# Reading a minibinder interface on a PadR family regulator

A tyrosine stands out from one helix of our target site, offering an aromatic ring to lean on and a hydroxyl for hydrogen bonding amid arginines and lysines. It belongs to a PadR family transcriptional regulator from Desulfopila.

Target sequence: MRGKGLAPGRGRGRGGRGKGKRRRMLGFLQPCILLQLNDQDKHGYELLLGLGQFMEDAEEYDPSIIYRLMKDMEVNGFVNSYEGDTSRGPRRKMYHLTEEGRLQLERWVVDLKRSREEIDRLLAAHDKQSRQR

Our starting design is a minibinder of 75 residues, whose first and third helices supply most of its contacts.

Starting sequence: SEEILEIIADNLGFFMVDYLDDREPDEVDKEEAKEKTLEKFESLAKDLGKEEYEEYKEYFMDEFFEIFYEDFLND

The predicted pose of the binder on its target:
């Protein structure tokens, strides 16, 4: 279970309590999911497992977060779903990256590069302070 | 059987997200939600053998459902 306090209260109006909490967690998860879909269609559980490529603590995420994220992305038009064939058992929902989803991924890449530069500046300032001790 | 577990998880997970979508905690009865989830699980589990059925039912109703419901309460 993810920590309930990861983003408590920040950016929150009255109705934003739960939404604010998830915004920080989803700020990296959505681009990871979009990137995985960029080269082939995938199902939800596969996307959850694929988070391990990008995050050391991916197994700490509950399965519920991936299905909610996929629902939100479909509502926003970033992915389309369809029922894929299976050799046995029920059909399984598959996801396809839309053109809007591809554009959203590119917007994330721009924002992430900027965030990387900001993080690098913070860490450099800290390292400079440590050397002045 | 690992693949079938994952297929059921995908189907049941999306069912739960849809069931709870646009609802507030005071609009959902937990026992009713659990009952609907069980109905969905049983439709997905038609082709399972007895041992798989009992094992997966326990997992999905005692762990998986609770994860989704707890997440819903905290959202």
């Amino acid at each position: 279970m993810r920590g309930k306090g990861l983003a408590p209260g920040r950016g929150r109006g009255r109705g934003g309590r739960g939404k604010g909490k998830r915004r920080r967690m989803l700020g990296f998860l959505q681009p990871c999911i979009l990137l995985q879909l960029n080269d082939q269609d995938k199902h939800g559980y596969e996307l959850l497992l694929g988070l391990g490529q990008f995050m050391e603590d991916a197994e700490e995420y509950d399965p519920s977060i991936i299905y909610r994220l996929m629902k939100d992305m479909e509502v926003n038009g970033f992915v389309n779903s369809y029922e894929g064939d299976t050799s046995r058992g029920p059909r399984r929902k598959m996801y396809h990256l839309t053109e809007e989803g591809r554009l959203q991924l590119e917007r994330w890449v721009v924002d992430l590069k900027r965030s990387r530069e900001e993080i690098d500046r913070l860490l450099a300032a800290h390292d400079k302070q440590s050397r002045q001790r | 059987s690992e693949e079938i577990l994952e297929i059921i998880a995908d189907n049941l997970g999306f069912f739960m997200v849809d069931y709870l979508d646009d609802r507030e905690p005071d609009e959902v009865d937990k026992e009713e939600a659990k009952e609907k989830t069980l109905e969905k699980f049983e439709s997905l589990a038609k082709d399972l053998g007895k041992e798989e059925y009992e094992e997966y039912k326990e997992y999905f109703m005692d762990e998986f459902f609770e994860i989704f419901y707890e997440d819903f309460l905290n959202d």

Every structure and every effect on binding described here comes from computation, and none from experiment. Each variant makes replacements in the best design so far and is compared with it.

## 1. Position 10

Q: How is the variant with asparagine in place of Asp10 predicted to fare against the target, compared with the starting design?

A: It fares far worse. The binder's Asp10, on helix 1, hydrogen bonds to the target's His43, Tyr67 and the backbone of Tyr45. With asparagine, no reliable binding arrangement emerges. The side chains are nearly the same size, so the negative charge or the ability to accept hydrogen bonds probably matters. Asp10 stays.

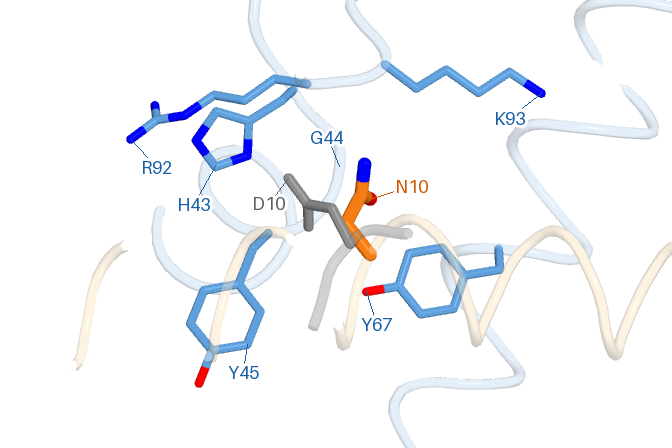
Asparagine (orange) in place of Asp10 (gray), with target residues in blue, including His43, Tyr45, Tyr67 and Arg92. Each close-up shows one of several predicted models, with close polar atoms joined by dashes; only those that persist from model to model count as bonds in the text.

## 2. Positions 14 and 58

Q: Do aspartate in place of Phe14 and lysine in place of Glu58 give this binder better predicted affinity?

A: Yes, better predicted affinity. On helix 1, Phe14 rests against the target's Tyr67, Met70, Lys93 and Tyr95; aspartate trades that packing for a salt bridge with Lys93. Position 58, on helix 3, makes no lasting contact either way. Some contacts go, including those from binder Asp10 to target His43 and binder Asp21 to target Lys71. An acid plausibly suits this basic patch, but we cannot credit either replacement alone. Both are carried forward.

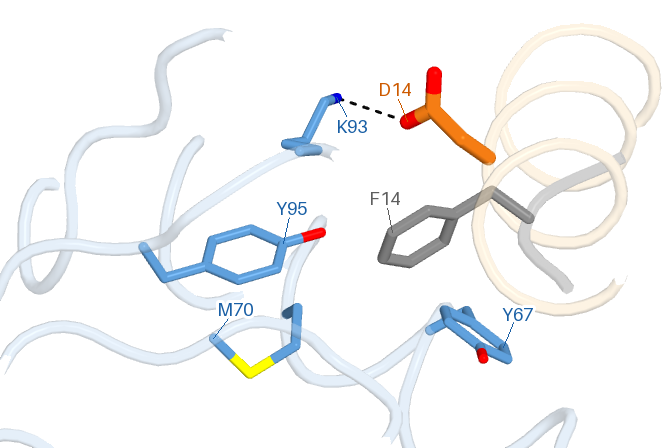
Aspartate in place of Phe14, with target Tyr67, Met70, Lys93 and Tyr95.

## 3. Position 66

Q: With glutamine in place of Glu66, would modelled binding be weaker or stronger than in the best design so far?

A: Probably neither; the prediction is roughly equal. Neither side chain engages the target from this spot on helix 3. The salt bridge from binder Asp14 to target Lys93 disappears at no evident cost, a warning against giving it too much credit. We keep Glu66.

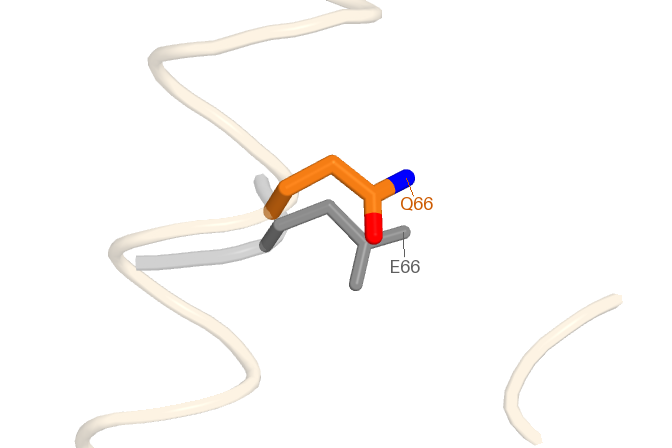
Glutamine in place of Glu66, with no target residue near enough to draw.

## 4. Position 6

Q: Does alanine in place of Glu6 reduce predicted binding?

A: No, it increases predicted binding. Glu6, on helix 1, touches the target's Tyr45 and pairs with its Arg92. Alanine keeps only the tyrosine contact, and the binder shifts: its Asp10 now lies against target Arg92, its Phe68 meets target Arg68, and its Asp71 escapes the like charge of target Asp62. Salt bridges to the target's Lys93 and Lys71 are lost. A small side chain may let the helix settle more favorably. Ala6 is carried forward.

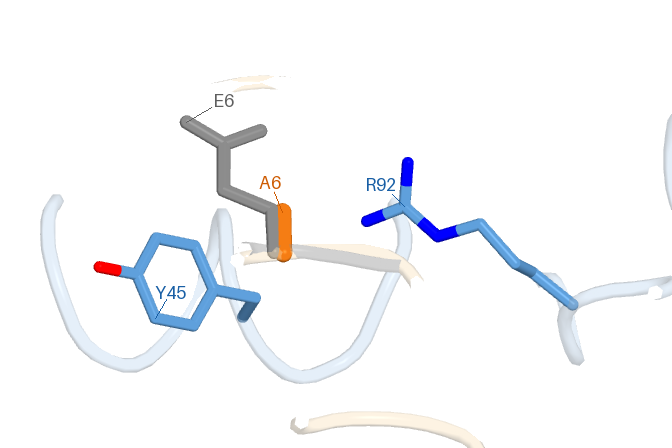
Alanine in place of Glu6 near target Tyr45 and Arg92, with the old binder laid onto the new pose.

## 5. Positions 10 and 59

Q: Assume we have glutamate in place of Asp10 and phenylalanine in place of Tyr59. Is binding predicted to drop?

A: Yes, it is predicted to drop sharply, and the complex becomes uncertain. Asp10 now forms a salt bridge with target Arg92 while hydrogen bonding to target Tyr67 and the Tyr45 backbone. Tyr59, on helix 3, only grazes target Pro63. Glutamate's extra carbon may push the charge out of position, though this pair does not isolate that effect. Neither replacement is kept.

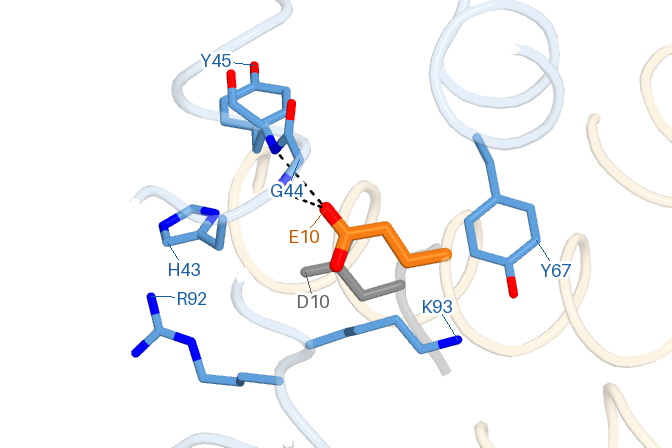
Glutamate in place of Asp10, with target residues including His43, Tyr45, Tyr67 and Arg92.

## 6. Position 73

Q: How is tyrosine in place of Leu73 expected to fare against the best design so far?

A: About equally. Neither residue holds a contact with the target from this end of helix 3, so the ring apparently has little to offer. The binder's Phe68 loses its contact with target Arg68 without a clear penalty. Leu73 remains.

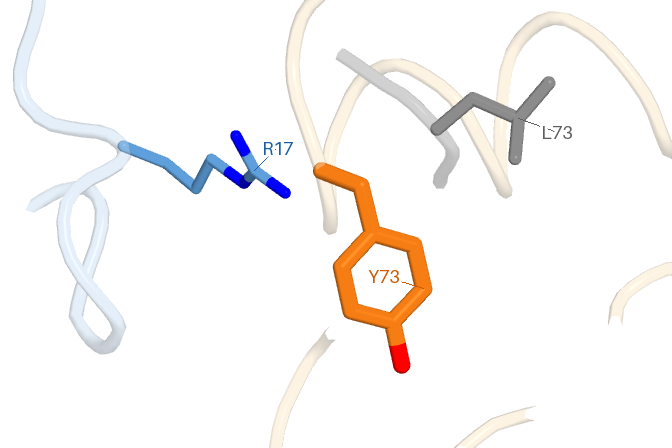
Tyrosine in place of Leu73, with target Arg17.

## 7. Positions 6 and 71

Q: Do aspartate in place of Ala6 and isoleucine in place of Asp71 improve computed affinity?

A: No, computed affinity is far poorer. Beforehand, Ala6 sits against target Tyr45, and Asp71 on helix 3 brushes target Arg68; afterward, the binder cannot be placed with confidence. Putting a charge against the ring could hurt, as could removing an acid near arginine. We cannot separate the two, and both are dropped.

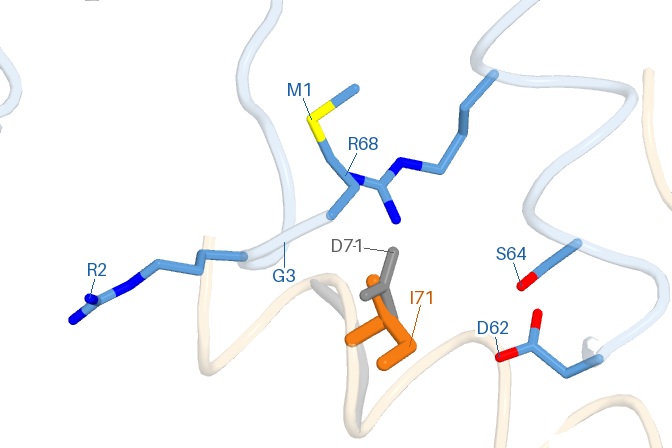
Isoleucine in place of Asp71, laid onto the earlier pose, with target residues including Asp62, Ser64 and Arg68.

## 8. Positions 6 and 24

Q: Would isoleucine in place of Ala6, with lysine in place of Glu24, make predicted binding weaker or stronger?

A: Much weaker, by this prediction. Isoleucine still touches target Tyr45, but the binder moves. Its Glu2 loses a hydrogen bond to that tyrosine and its Asp10 loses packing against target Arg92, although its Asp18 regains a salt bridge with target Lys71. Position 24 lies in a loop with no lasting target contact, which makes bulk at position 6 the likelier cause. Neither replacement is kept.

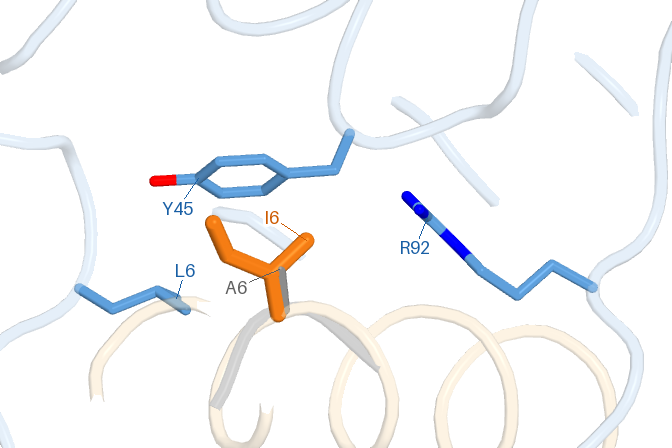
Isoleucine in place of Ala6 near target Leu6, Tyr45 and Arg92, with the old binder laid onto the new pose.

## 9. Positions 17 and 24

Q: Do glutamate in place of Val17 and alanine in place of Glu24 reduce modelled binding?

A: Yes, modelled binding falls greatly. From helix 1, Val17 nestles against the target's Tyr67, Arg68 and Lys71; glutamate retains only Lys71. Position 24 still makes no stable contact. The binder shifts, gaining a salt bridge from its Glu3 to target Arg92 but losing hydrogen bonds to target Tyr45 and Tyr67. Despite the nearby positive charges, position 17 seems to need a nonpolar surface, though its effect is not isolated. Both replacements are set aside.

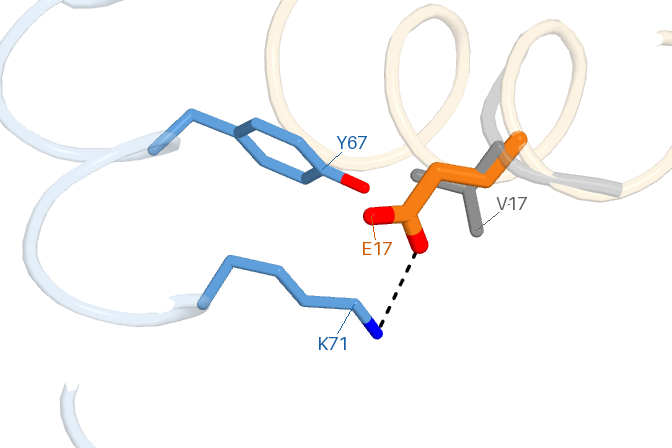
Glutamate in place of Val17 near target Tyr67 and Lys71, with the old binder laid onto the new pose.

## 10. Position 11

Q: Suppose we have glutamate in place of Asn11. Is binding predicted to drop?

A: Yes, it is predicted to drop. Asn11, on helix 1, hydrogen bonds to the backbone of Arg91 in a target loop. Glutamate scarcely reaches that residue, and the repositioned binder loses contacts with the target's Tyr45, Arg92 and Arg68. A shorter, neutral side chain able to donate a hydrogen bond may fit this loop better. Asn11 stays.

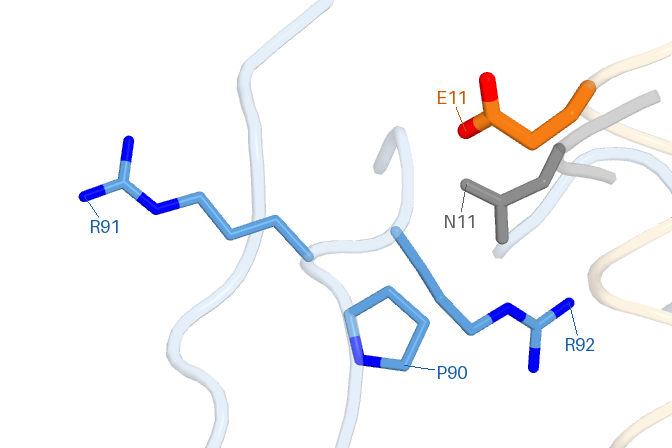
Glutamate in place of Asn11, with target Pro90, Arg91 and Arg92.

## 11. Position 6

Q: How is isoleucine in place of Ala6 predicted to fare on its own?

A: Far worse than the best design so far. Contact with target Tyr45 survives, but the binder again shifts, and its Asp10 loses packing with target Arg92 and a backbone hydrogen bond to target Tyr67. New polar contacts with the target's Lys71 and Ser64 do not compensate. Isoleucine alone is therefore enough for a loss like that in variant 8, perhaps because its branched side chain props the helix out of place. We keep Ala6.

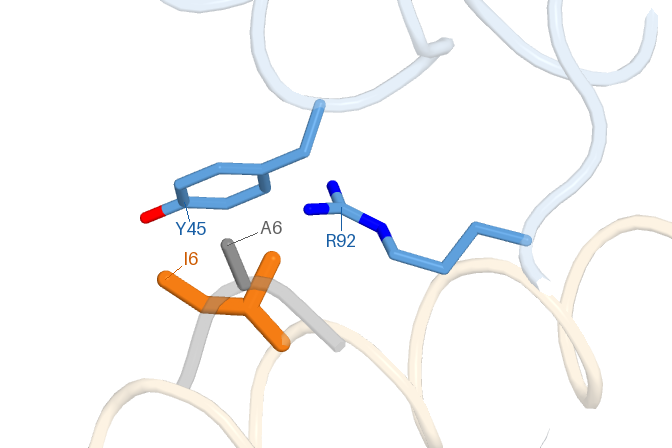
Isoleucine in place of Ala6, with target Tyr45 and Arg92.

## 12. Position 24

Q: Does valine in place of Glu24 give better predicted affinity than the best design so far?

A: No, about equal predicted affinity. This loop position engages the target with neither residue, and a new contact between binder Leu5 and target Pro8 brings no clear benefit. Such tolerance supports the suspicion that position 17 drives the loss in variant 9. Glu24 remains.

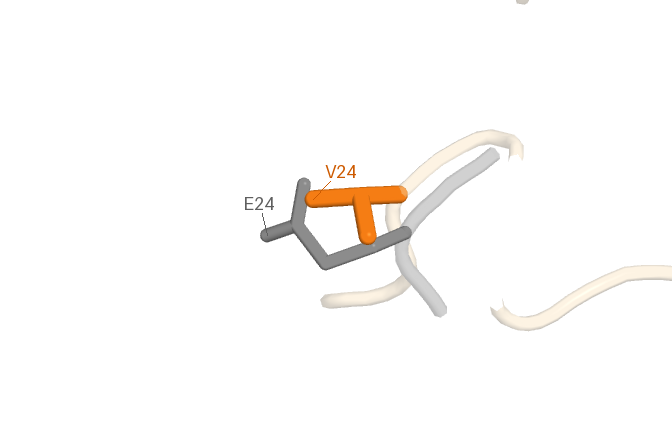
Valine in place of Glu24, with the old binder laid onto the new pose and no target residue near enough to draw.

## 13. Positions 10 and 18

Q: With glutamate in place of both Asp10 and Asp18, should we expect weaker binding or stronger?

A: Far weaker binding is expected. No dependable complex is found. Asp18, on helix 1, has no persistent contact to lose, whereas Asp10 ties together the target's Tyr45, Tyr67 and Arg92. Glutamate at position 10 now accompanies a large loss with different partners, suggesting that length matters as well as charge. Both aspartates stay.

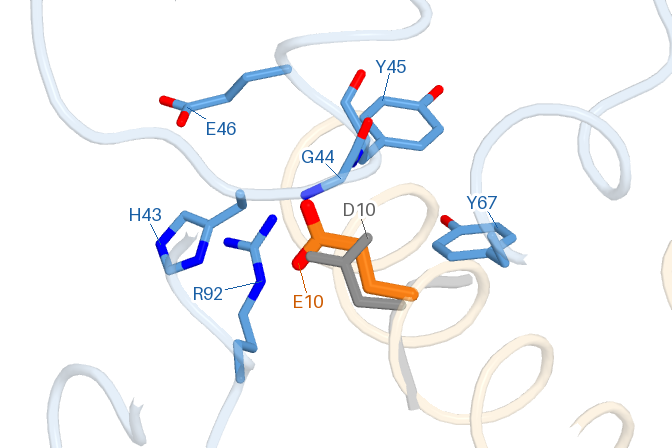
Glutamate in place of Asp10, laid onto the earlier pose, with target residues including Tyr45, Tyr67 and Arg92.

## 14. Position 67

Q: Does lysine in place of the binder's Ile67 reduce computed binding?

A: No, computed binding holds. Both side chains lie against target Asp62 from helix 3. We might expect lysine to form a salt bridge there, but only packing appears. The binder shifts and its Asp71 pairs with target Arg22, without a net gain. Ile67 is retained.

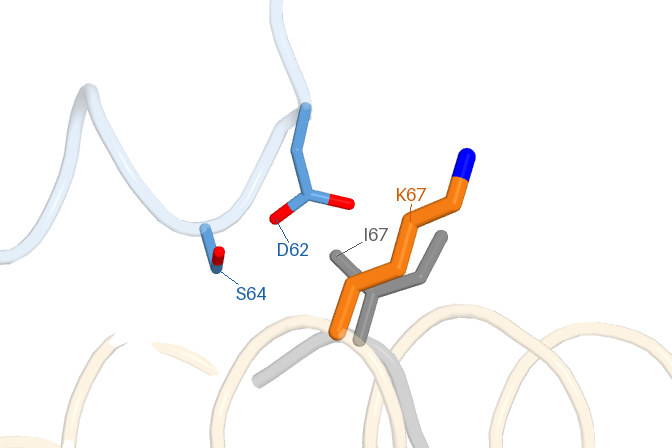
Lysine in place of Ile67, with target Asp62 and Ser64.

## 15. Position 9

Q: Assume isoleucine in place of Ala9. Is binding predicted to drop?

A: No, it is predicted to stay level. Ala9, on helix 1, touches target Tyr45 and makes a backbone hydrogen bond to target Tyr67; isoleucine presses against both tyrosines. As the binder moves, its Glu2 and Asp10 lose contacts with these tyrosines, while contacts form with the target's Pro63, Ser64 and Lys71. Gains and losses appear to cancel. Ala9 stays.

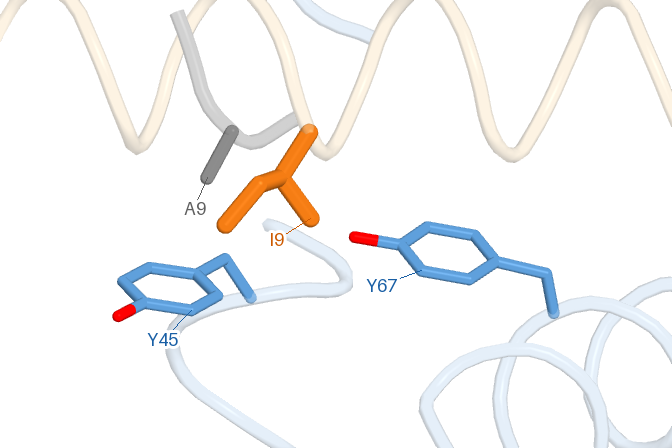
Isoleucine in place of Ala9, with target Tyr45 and Tyr67.

## 16. Position 72

Q: Briefly, how is tyrosine in place of Phe72 predicted to fare against the best design so far?

A: It fares better. Phe72, near the end of helix 3, has no stable partner on the target, while tyrosine rests against target Arg68 in a shifted complex. The added hydroxyl may make the ring more comfortable on this polar surface, although the contact seen is packing rather than a hydrogen bond. Tyr72 is carried forward.

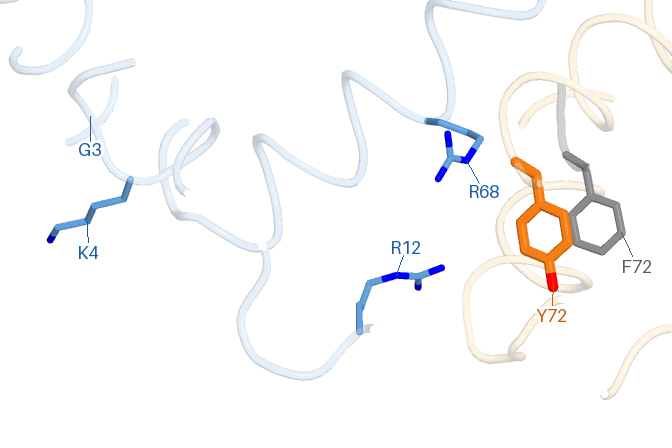
Tyrosine in place of Phe72, with target Gly3, Lys4, Arg12 and Arg68.

## 17. Positions 26 and 75

Q: Do glutamate in place of Asp26 and glutamine in place of Asp75 give better predicted affinity?

A: No, far poorer predicted affinity. The binder's terminal Asp75 forms salt bridges with target Lys19 and Arg68. Glutamine touches and hydrogen bonds to Arg68, but gives up those bridges and a backbone hydrogen bond to Lys19. Helix 3 also loses contacts with target Asp62 and Pro63. Loop position 26 has no steady partner either way, so the missing charge at 75 is the likelier, though unproven, cause. Neither replacement is kept.

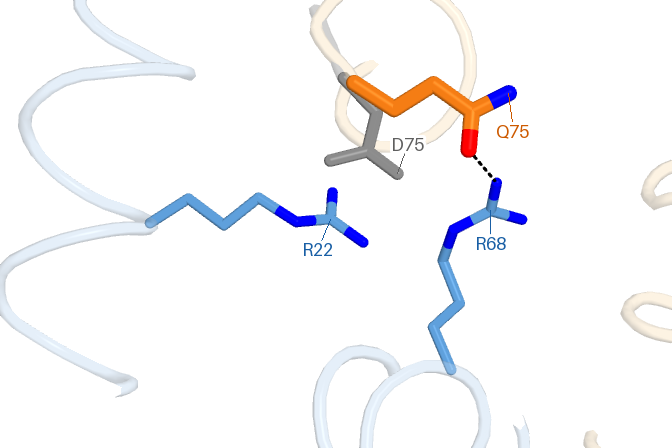
Glutamine in place of Asp75 near target Arg22 and Arg68, with the old binder laid onto the new pose.

## What this target wants

The best design overall is variant 16, with alanine in place of Glu6, aspartate in place of Phe14, lysine in place of Glu58 and tyrosine in place of Phe72. It is predicted to bind far better than the start, with a confidently modelled interface.

Final sequence: SEEILAIIADNLGDFMVDYLDDREPDEVDKEEAKEKTLEKFESLAKDLGKEEYEEYKKYFMDEFFEIFYEDYLND

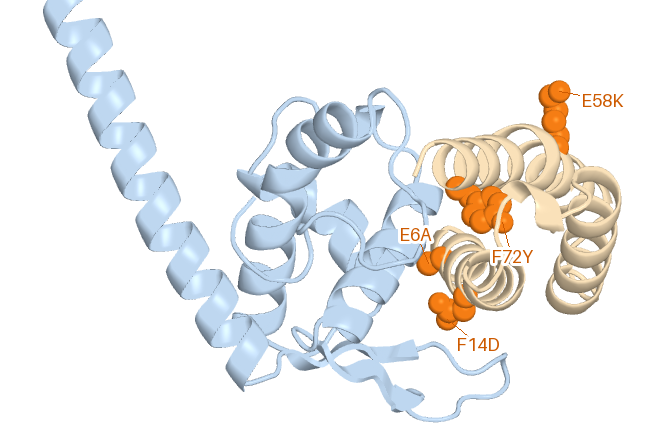
The whole final complex, with the target pale blue, the binder pale orange and the side chains that differ from the start as orange spheres.

On the binder's first helix, the predictions favor aspartate at position 10, whose short, charged side chain meets the target's Tyr45 backbone, Tyr67 and Arg92. Around it they favor a small alanine at 6, asparagine over glutamate at 11 and, less certainly, a nonpolar valine at 17. Aspartate at 14 is favored together with lysine at 58.

At the binder's far end, the predictions favor tyrosine at 72 against target Arg68, and probably acids at 71 and 75 facing the target's Lys19, Arg22 and Arg68. Binder positions 9, 24, 66, 67 and 73 tolerate the single replacements tried, without gain.

The predictions argue against neutralizing the binder's Asp10 or adding branched bulk at 6, and probably against lengthening Asp10 or removing the acids at 71 and 75. They also discourage adding an acid merely because the site is basic: a charge appears to help only where its reach and the surrounding packing suit it.